The target was the ribonuclease E inhibitor RraB from a Solirubrobacterales bacterium.

Target sequence: MFKKPGDYRIVLEATEPSLEDLRLLDLLRSEHEADLSRPRNVRLFMSFPSEAAAFEAGKLLHSGRFSVVGLEPTESDDRWGVRAEGRLQVDHVNVGDFRGRFEGVARSFGGELDRWEAAARP

Starting minibinder: SELEEFNKKNYEAFKEALEKLAEEVEDEELKKALEDLREEVKETEGLPDEERLERLSEIRMKVYDALEKYGVDENVLWKFESAFFVPN

Structure prediction before any mutation:
């Protein structure tokens, strides 16, 4: 039987967590008694240089099981905001991969992941 | 704009998914809870945009709470939503 080397690929190393992300998770756990082992509602806030870029990012986020709300141009200038919500587990182990994934989505269309939020209750 | 149409399609998919879910569940208490949440969704239609988005987020979390309470897989909601949303 042929071994399937293609079933395992070289995986990029996980993005290292930022101190800000780790602080948020610590606050959820210590101040809100959140059980980080359970899925919870997560919000993503992204910004893009054009409406077309925001729209394309929104389609990609939707295909990844995030409910997307496109927003008007931001007050600061020619950027378009995208707010998305999804349900997933985020913890100290996976938060680097989480940030890397969504930064990657934003940057694929010339945008940025501005911040994220997580509900204290699952 | 295309973003407005996208947002409208997401909203309609959520409404349809909740209706389908309420029809498919057998537990009468869960069915009633989902029907009440469907009415809450309809009530958001008159709210200012930011308030509407926050209300819809709260309702979605209530749906997940109800599904967990009655032992229904929480991914069922998204499965129905995906069936009613077709991006163009």
């Amino acid at each position: 039987m042929f071994k399937k080397p293609g079933d395992y690929r070289i995986v990029l190393e996980a993005t290292e967590p930022s101190l800000e992300d780790l602080r948020l998770l610590d606050l959820l756990r210590s101040e809100h008694e959140a059980d980080l082992s359970r899925p919870r509602n997560v919000r993503l806030f992204m910004s893009f240089p054009s409406e077309a870029a925001a729209f394309e990012a929104g389609k990609l986020l939707h295909s990844g099981r995030f409910s997307v709300v496109g927003l008007e141009p931001t007050e600061s200038d020619d950027r378009w905001g995208v707010r998305a919500e999804g349900r997933l587990q985020v913890d100290h182990v996976n938060v680097g991969d989480f940030r890397g994934r969504f930064e990657g989505v934003a940057r694929s269309f010339g945008g940025e992941l501005d911040r994220w939020e997580a509900a204290a209750r699952p | 704009s295309e973003l407005e149409e996208f947002n409208k399609k997401n909203y309609e998919a959520f409404k349809e998914a909740l209706e389908k879910l309420a029809e498919e569940v057998e537990d009468e208490e869960l069915k009633k809870a989902l029907e009440d949440l469907r009415e809450e969704v309809k009530e958001t239609e008159g709210l200012p945009d930011e308030e509407r988005l926050e209300r819809l987020s709260e309702i979605r979390m209530k749906v997940y709470d109800a599904l967990e309470k009655y032992g229904v897989d929480e991914n069922v909601l998204w499965k129905f939503e995906s069936a009613f949303f077709v991006p163009n």

Every structure and binding outcome here was predicted by computation, and none was measured in an assay.

## Mutant 1: L53G, M61N, F85Y

The binder's Leu53 and Met61, in helix 3, rested on the target's strand residues Val69 and Asn41, while Phe85, in helix 4, lay against target His62. The predicted verdict on swapping all three was strongly detrimental. No reliable complex emerged, so the responsible swap could not be identified.

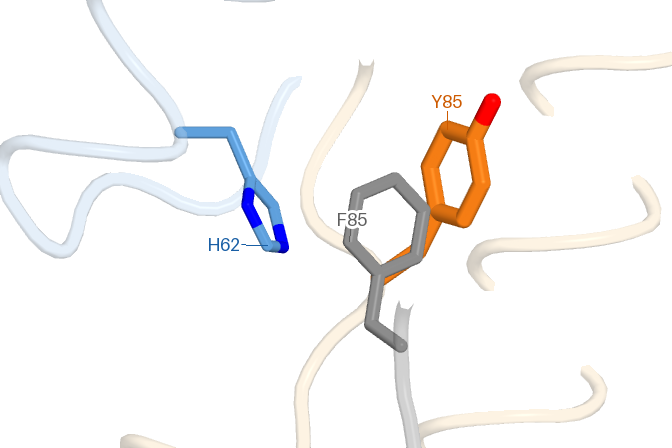
F85Y beside target His62, with the old side chain gray, the new one orange and target residues blue. Throughout, dashed lines are the polar contacts of just the one model drawn; some don't hold up in repeat predictions, and the text doesn't count them.

## Mutant 2: L3W, E81L

Binder Leu3, in helix 1, nestled among the target's Glu51, Ala54, Phe55, Gly70 and Trp80, whereas Glu81 only grazed target Ser67. In the model, these swaps appeared to compromise binding severely. Without a dependable pose, the effects of extra bulk and lost charge could not be separated.

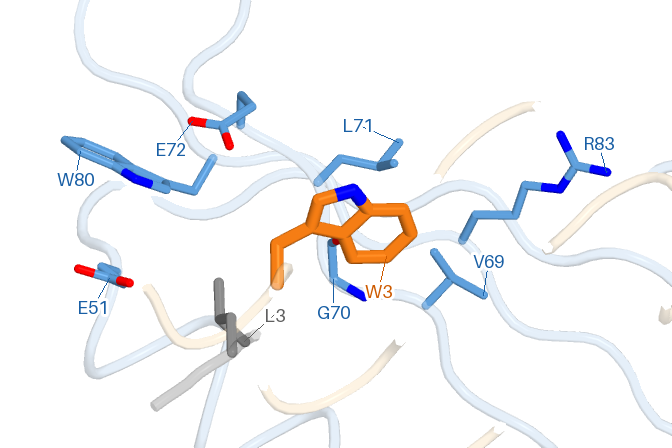
L3W near target Glu51, Gly70, Leu71 and Trp80.

## Mutant 3: E81L, F85Y

Both swaps fell in helix 4, where the binder met the target's Ser67 and His62. Following them, it was predicted to bind far more weakly, with no settled position. Each swap had now failed in two combinations, making both suspect.

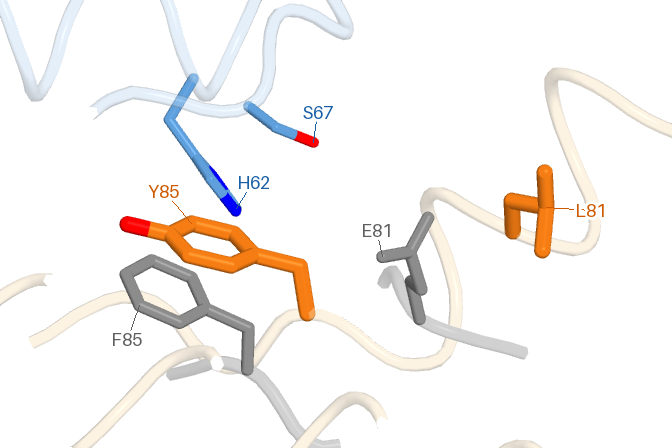
F85Y and E81L beside target His62 and Ser67.

## Mutant 4: E54Q, R60E, E68A

In helix 3, binder Glu54 formed salt bridges with target Arg43 and Arg83, Arg60 hydrogen-bonded to target Ser67, and Glu68 paired with target Arg38. Relative to the working design, the swaps greatly weakened the computed association. No trustworthy pose remained. Removing two acids from opposite an arginine-rich surface plausibly contributed, as might the charge reversal.

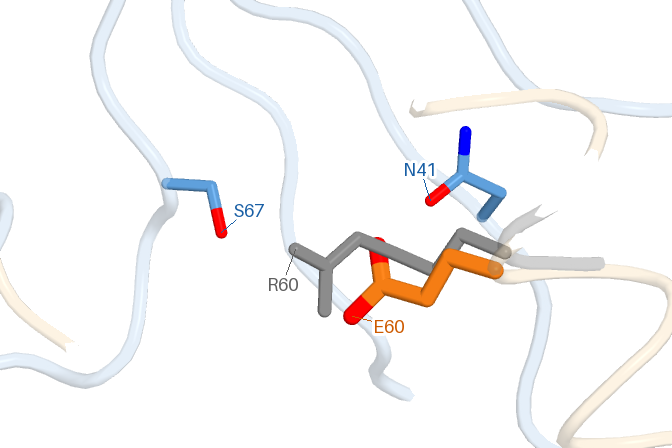
R60E near target Asn41 and Ser67.

## Mutant 5: F6L, F85M

Binder Phe6 lay among the target's Phe55, Gly58, Lys59, His62 and Val68, and binder Phe85 shared that histidine. The swaps rendered the modelled binder much less sticky, leaving its placement uncertain. Aliphatic side chains may have been poor substitutes for flat rings against the target helix.

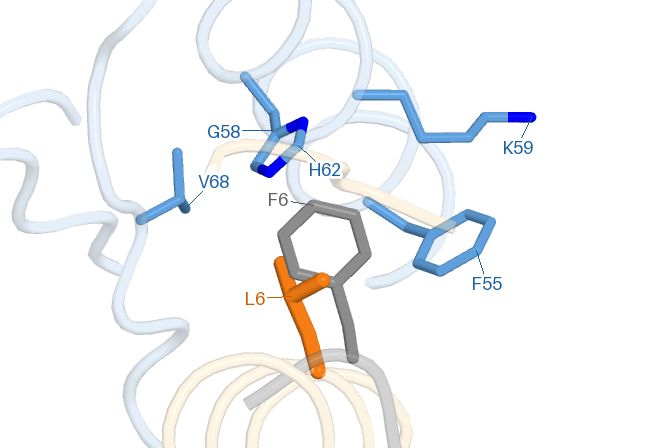
F6L among target Phe55, Gly58, Lys59, His62 and Val68.

## Mutant 6: L3W, N75D

Binder Leu3 still sat by the target's Phe55 and Trp80, and binder Asn75 hydrogen-bonded to target Arg65. With these swaps, the complex was expected to form more readily, and the mutant became the working design.

Trp3 spread over target Leu71, Glu72, Pro73 and Trp80, while Asp75 made a salt bridge with Arg65. The broader ring and the complementary charge could each have helped. This also suggested that E81L had been the liability in mutant 2.

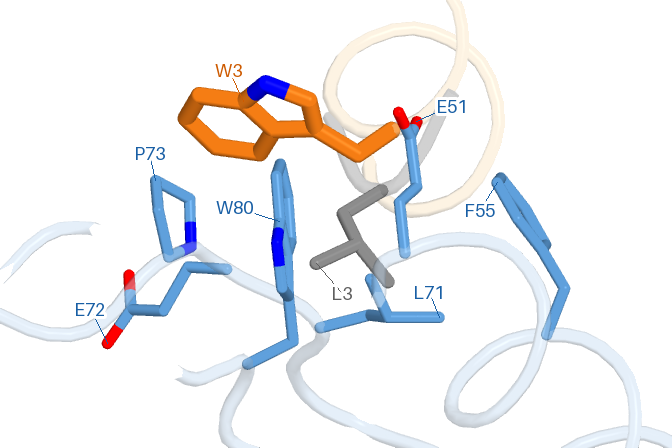
L3W near target Leu71, Glu72, Pro73 and Trp80.

## Mutant 7: W3F, R60S

Binder Trp3 covered the target from Leu71 to Pro73, and binder Arg60 now paired with target Glu85. The computed verdict was heavily detrimental, with no credible pose. A smaller ring, a lost salt bridge or both could have been responsible.

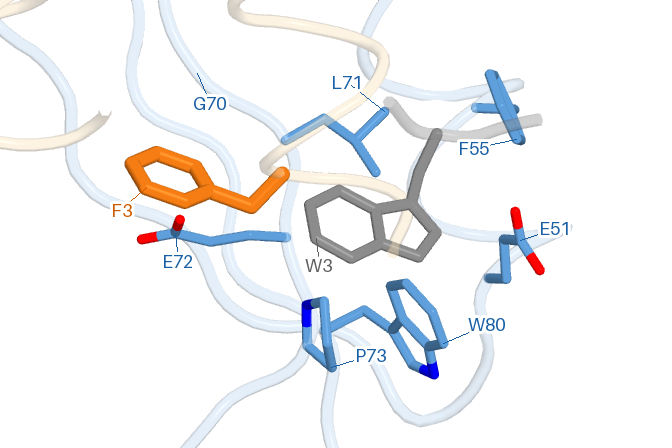
W3F near target Leu71, Glu72, Pro73 and Trp80.

## Mutant 8: W78E, V86A

Binder Trp78 lay across the target's His62, Arg65, Phe66 and Ser67, while Val86, in the tail, had no lasting contact. The swaps appeared to boost predicted binding, and both were carried forward.

Glu78 formed a salt bridge with target Arg65, and Ala86 brushed His62. The binder also shifted, bringing its Trp3 onto target Phe55 and Val68 and away from Glu72 and Pro73. The gain may have come from this reseating as much as from the new charge pair.

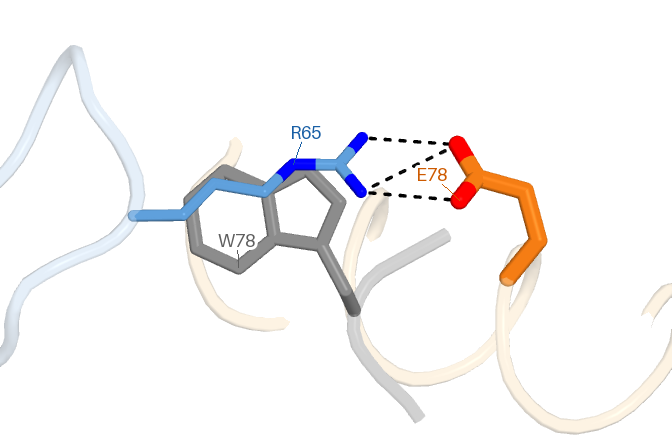
W78E beside target Arg65.

## Mutant 9: W3Q, S57R, E78K

Binder Trp3 touched target Phe55, Val68 and Leu71, Ser57 hydrogen-bonded to target Arg43 and Glu85, and Glu78 paired with target Arg65. After the swaps, predicted binding was far weaker, and no convincing complex formed. Likely causes included a polar residue on a hydrophobic patch and two positive charges facing target arginines.

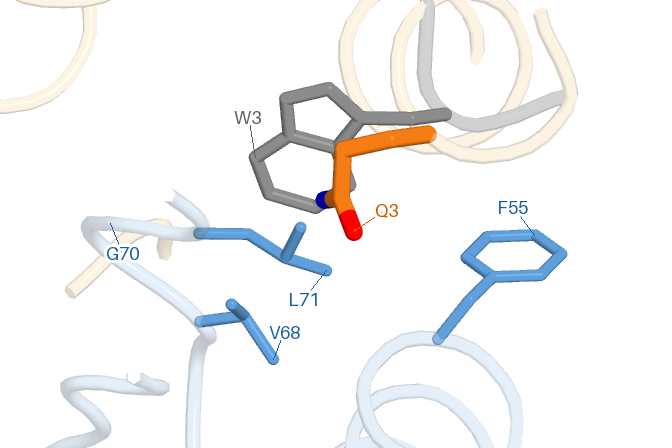
W3Q near target Phe55, Val68 and Leu71.

## Mutant 10: R60P, S82N, F85L

Binder Arg60 paired with target Glu85, and Ser82 lightly touched target Arg65. Binder Phe85 now spanned the target's His62, Arg65, Phe66 and Ser67. Against the working design, the swaps sharply weakened the modelled association and left the pose unresolved. Proline may have distorted helix 3, and leucine may have covered less than the ring had.

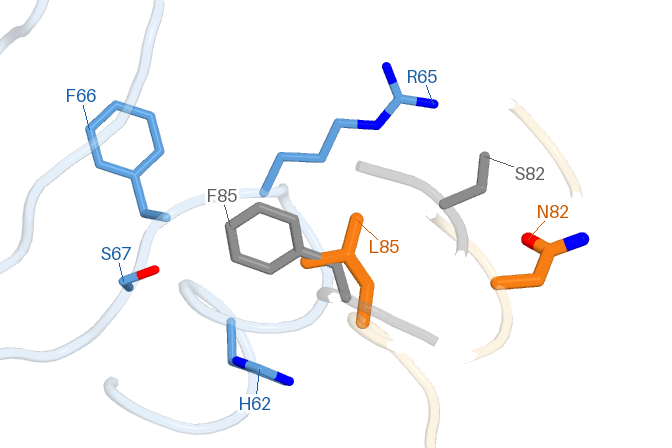
F85L and S82N near target His62, Arg65, Phe66 and Ser67.

## Mutant 11: L53G, M61N, E68D

Along helix 3, binder Leu53, Met61 and Glu68 met target Val69, Asn41 and Arg38, respectively. The swaps made the binder stickier in the prediction, and this became the working design.

Gly53 hardly reached Val69, but binder Ser57 now rested on it. Asn61 kept the Asn41 contact, and Asp68 kept the salt bridge. Shorter side chains perhaps let the helix settle against the target's strands. Since two of these swaps had appeared in mutant 1, suspicion there moved toward F85Y, although the background had changed.

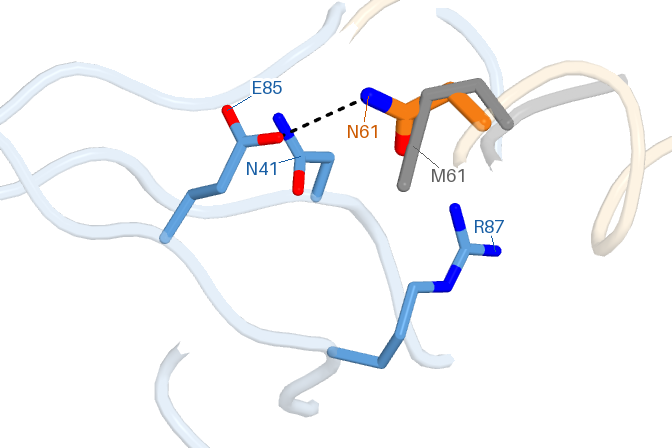
M61N near target Asn41, Glu85 and Arg87.

## Mutant 12: F6L, Y64E, F85W

Binder Phe6 and Phe85 both touched target His62, and binder Tyr64 lay against target Arg87. With all three swapped, the complex was expected to form far less readily. No firm pose showed whether Glu64 could pair with Arg87, and disturbing three aromatic contacts at once may have cost too much.

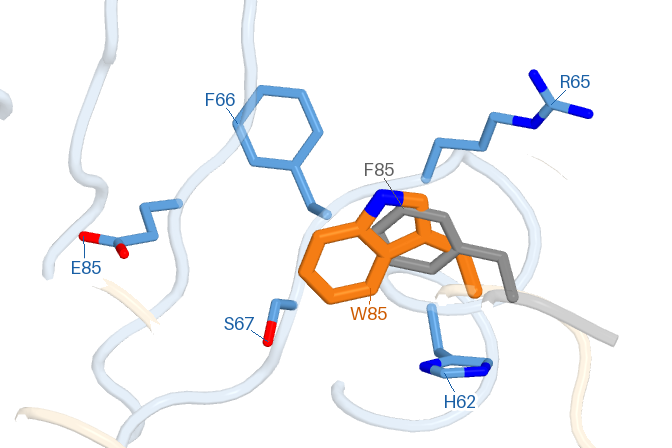
F85W near target His62, Arg65, Phe66 and Ser67.

## Mutant 13: W3F, N61Y, F85W

Binder Trp3 sat on target Phe55, Val68 and Leu71, Asn61 on target Asn41, and Phe85 on the patch around target His62. The predicted effect was again severely detrimental, with no reliable placement. Both ring swaps preserved aromatic character, so size and shape probably mattered, unless the bulky Tyr61 was to blame.

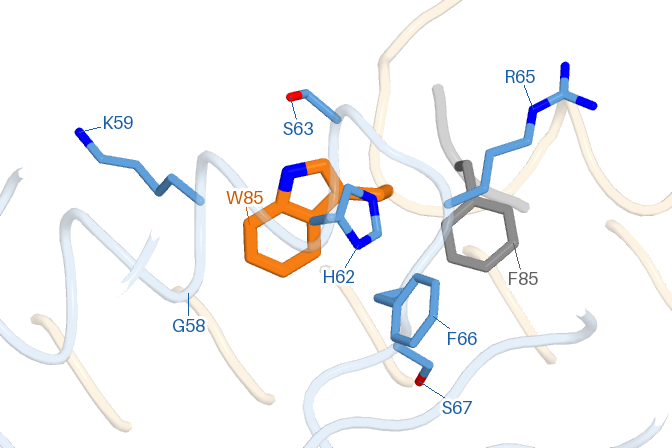
F85W near target Lys59, His62, Arg65 and Phe66.

## Mutant 14: G53N, E78P

Binder Gly53 skimmed target Val69, and Glu78 held its salt bridge with target Arg65. The swaps appeared to compromise computed binding, and the working design stayed.

Asn53 touched Val69 and hydrogen-bonded to its backbone, but binder Ser57 lost its contacts with target Val69 and Arg43. Pro78 had no stable partner and may have strained helix 4. The new hydrogen bonds, including one from binder Asn61 to target Arg87, evidently did not compensate.

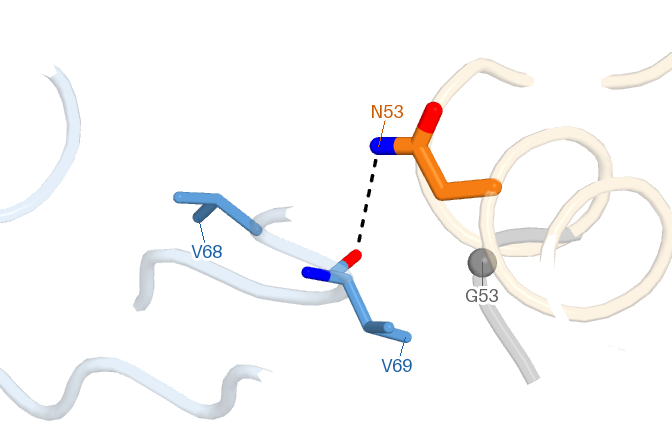
G53N beside target Val68 and Val69.

## Mutant 15: S57G, F85L, A86M

Binder Ser57 engaged target Arg43, Glu85 and Val69, while binder Phe85 covered target His62 and Ala86 grazed it. Following the swaps, the binder was predicted to bind much more weakly, without a dependable pose. Losing the serine hydroxyl or the phenyl ring offered a plausible explanation.

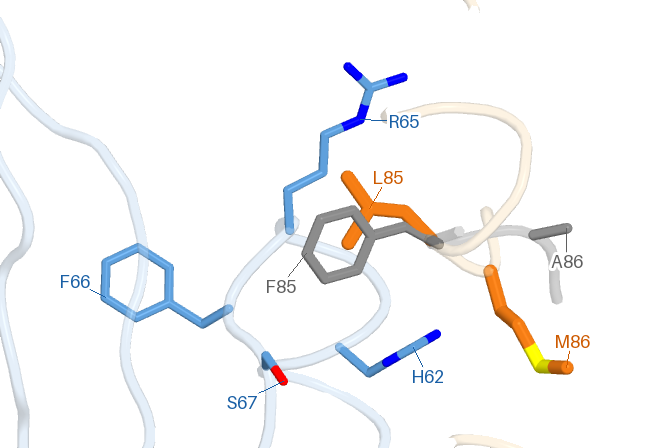
F85L and A86M near target His62, Arg65, Phe66 and Ser67.

## Mutant 16: E2Y, N10S, A83I

Binder Glu2 leaned on target Phe55 and Asn10 on target His62, while Ala83 had no regular partner. The swaps left the predicted association about the same as the working design's and were not kept. Tyr2 retained the Phe55 contact, Ser10 only brushed His62, and Ile83 remained unengaged, suggesting that these positions were permissive.

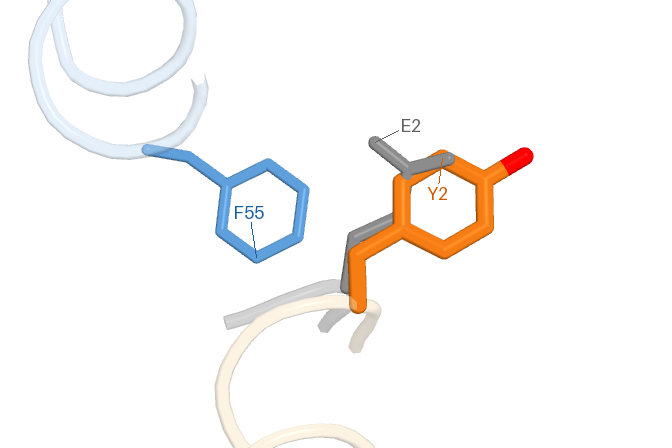
E2Y beside target Phe55.

## Mutant 17: E2R, E78Q

Binder Glu2 touched target Phe55, and Glu78 paired with target Arg65. The swaps rendered the modelled binder about as sticky as before and were not adopted.

Arg2 stayed on Phe55 and gained a salt bridge with target Glu56, but approached the like-charged Lys59. Gln78 hydrogen-bonded to Arg65. A neutral polar partner therefore seemed adequate there, unless the two swaps offset each other.

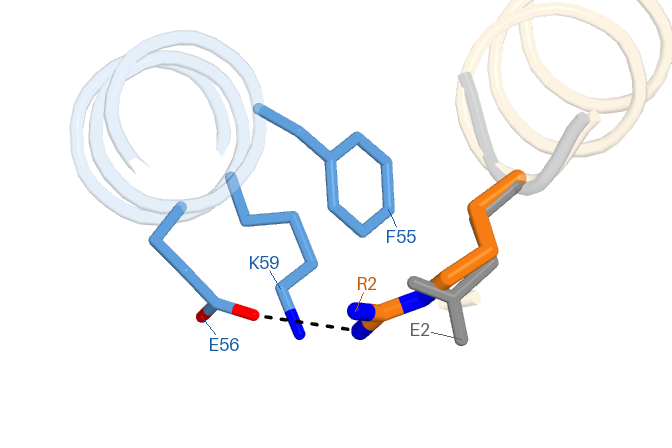
E2R near target Phe55, Glu56 and Lys59.

## What the predictions favored

The best design was mutant 11, which carried L3W, L53G, M61N, E68D, N75D, W78E and V86A. Its predicted binding was far better than that of the starting binder, and its interface was modelled with confidence.

Final sequence: SEWEEFNKKNYEAFKEALEKLAEEVEDEELKKALEDLREEVKETEGLPDEERGERLSEIRNKVYDALDKYGVDEDVLEKFESAFFAPN

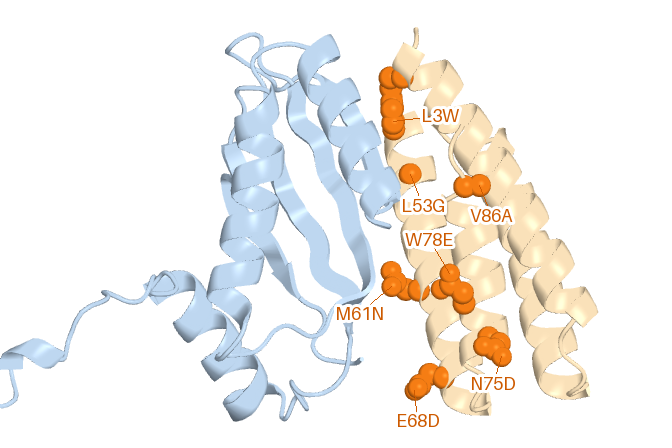
The final complex, with the target pale blue, the binder pale orange and the changed side chains as orange spheres.

The predictions favored aromatic binder residues against the target's helix and neighboring strand: Trp3 on Phe55, Val68 and Leu71, Phe6 on Phe55, Lys59 and His62, and Phe85 on His62 and Arg65 to Ser67. Every mutant that replaced one of these three fared much worse, though none tested a swap alone.

Along helix 3, they favored compact residues at binder positions 53, 57 and 61, with Ser57 hydrogen-bonding to target Arg43 and Glu85. Binder Arg60 paired with that glutamate, and Tyr64 lay on target Arg87. Other target arginines were met by binder acids: Arg43 and Arg83 by Glu54, Arg38 by Asp68, and Arg65 by Glu78 and Glu81. Glutamine also seemed acceptable at binder position 78, and positions 2, 10 and 83 tolerated change.

The computed results argued against resizing the three anchoring rings, replacing Arg60, stripping acids from opposite the target's arginines, introducing positive charges there, or placing proline within the binding helices.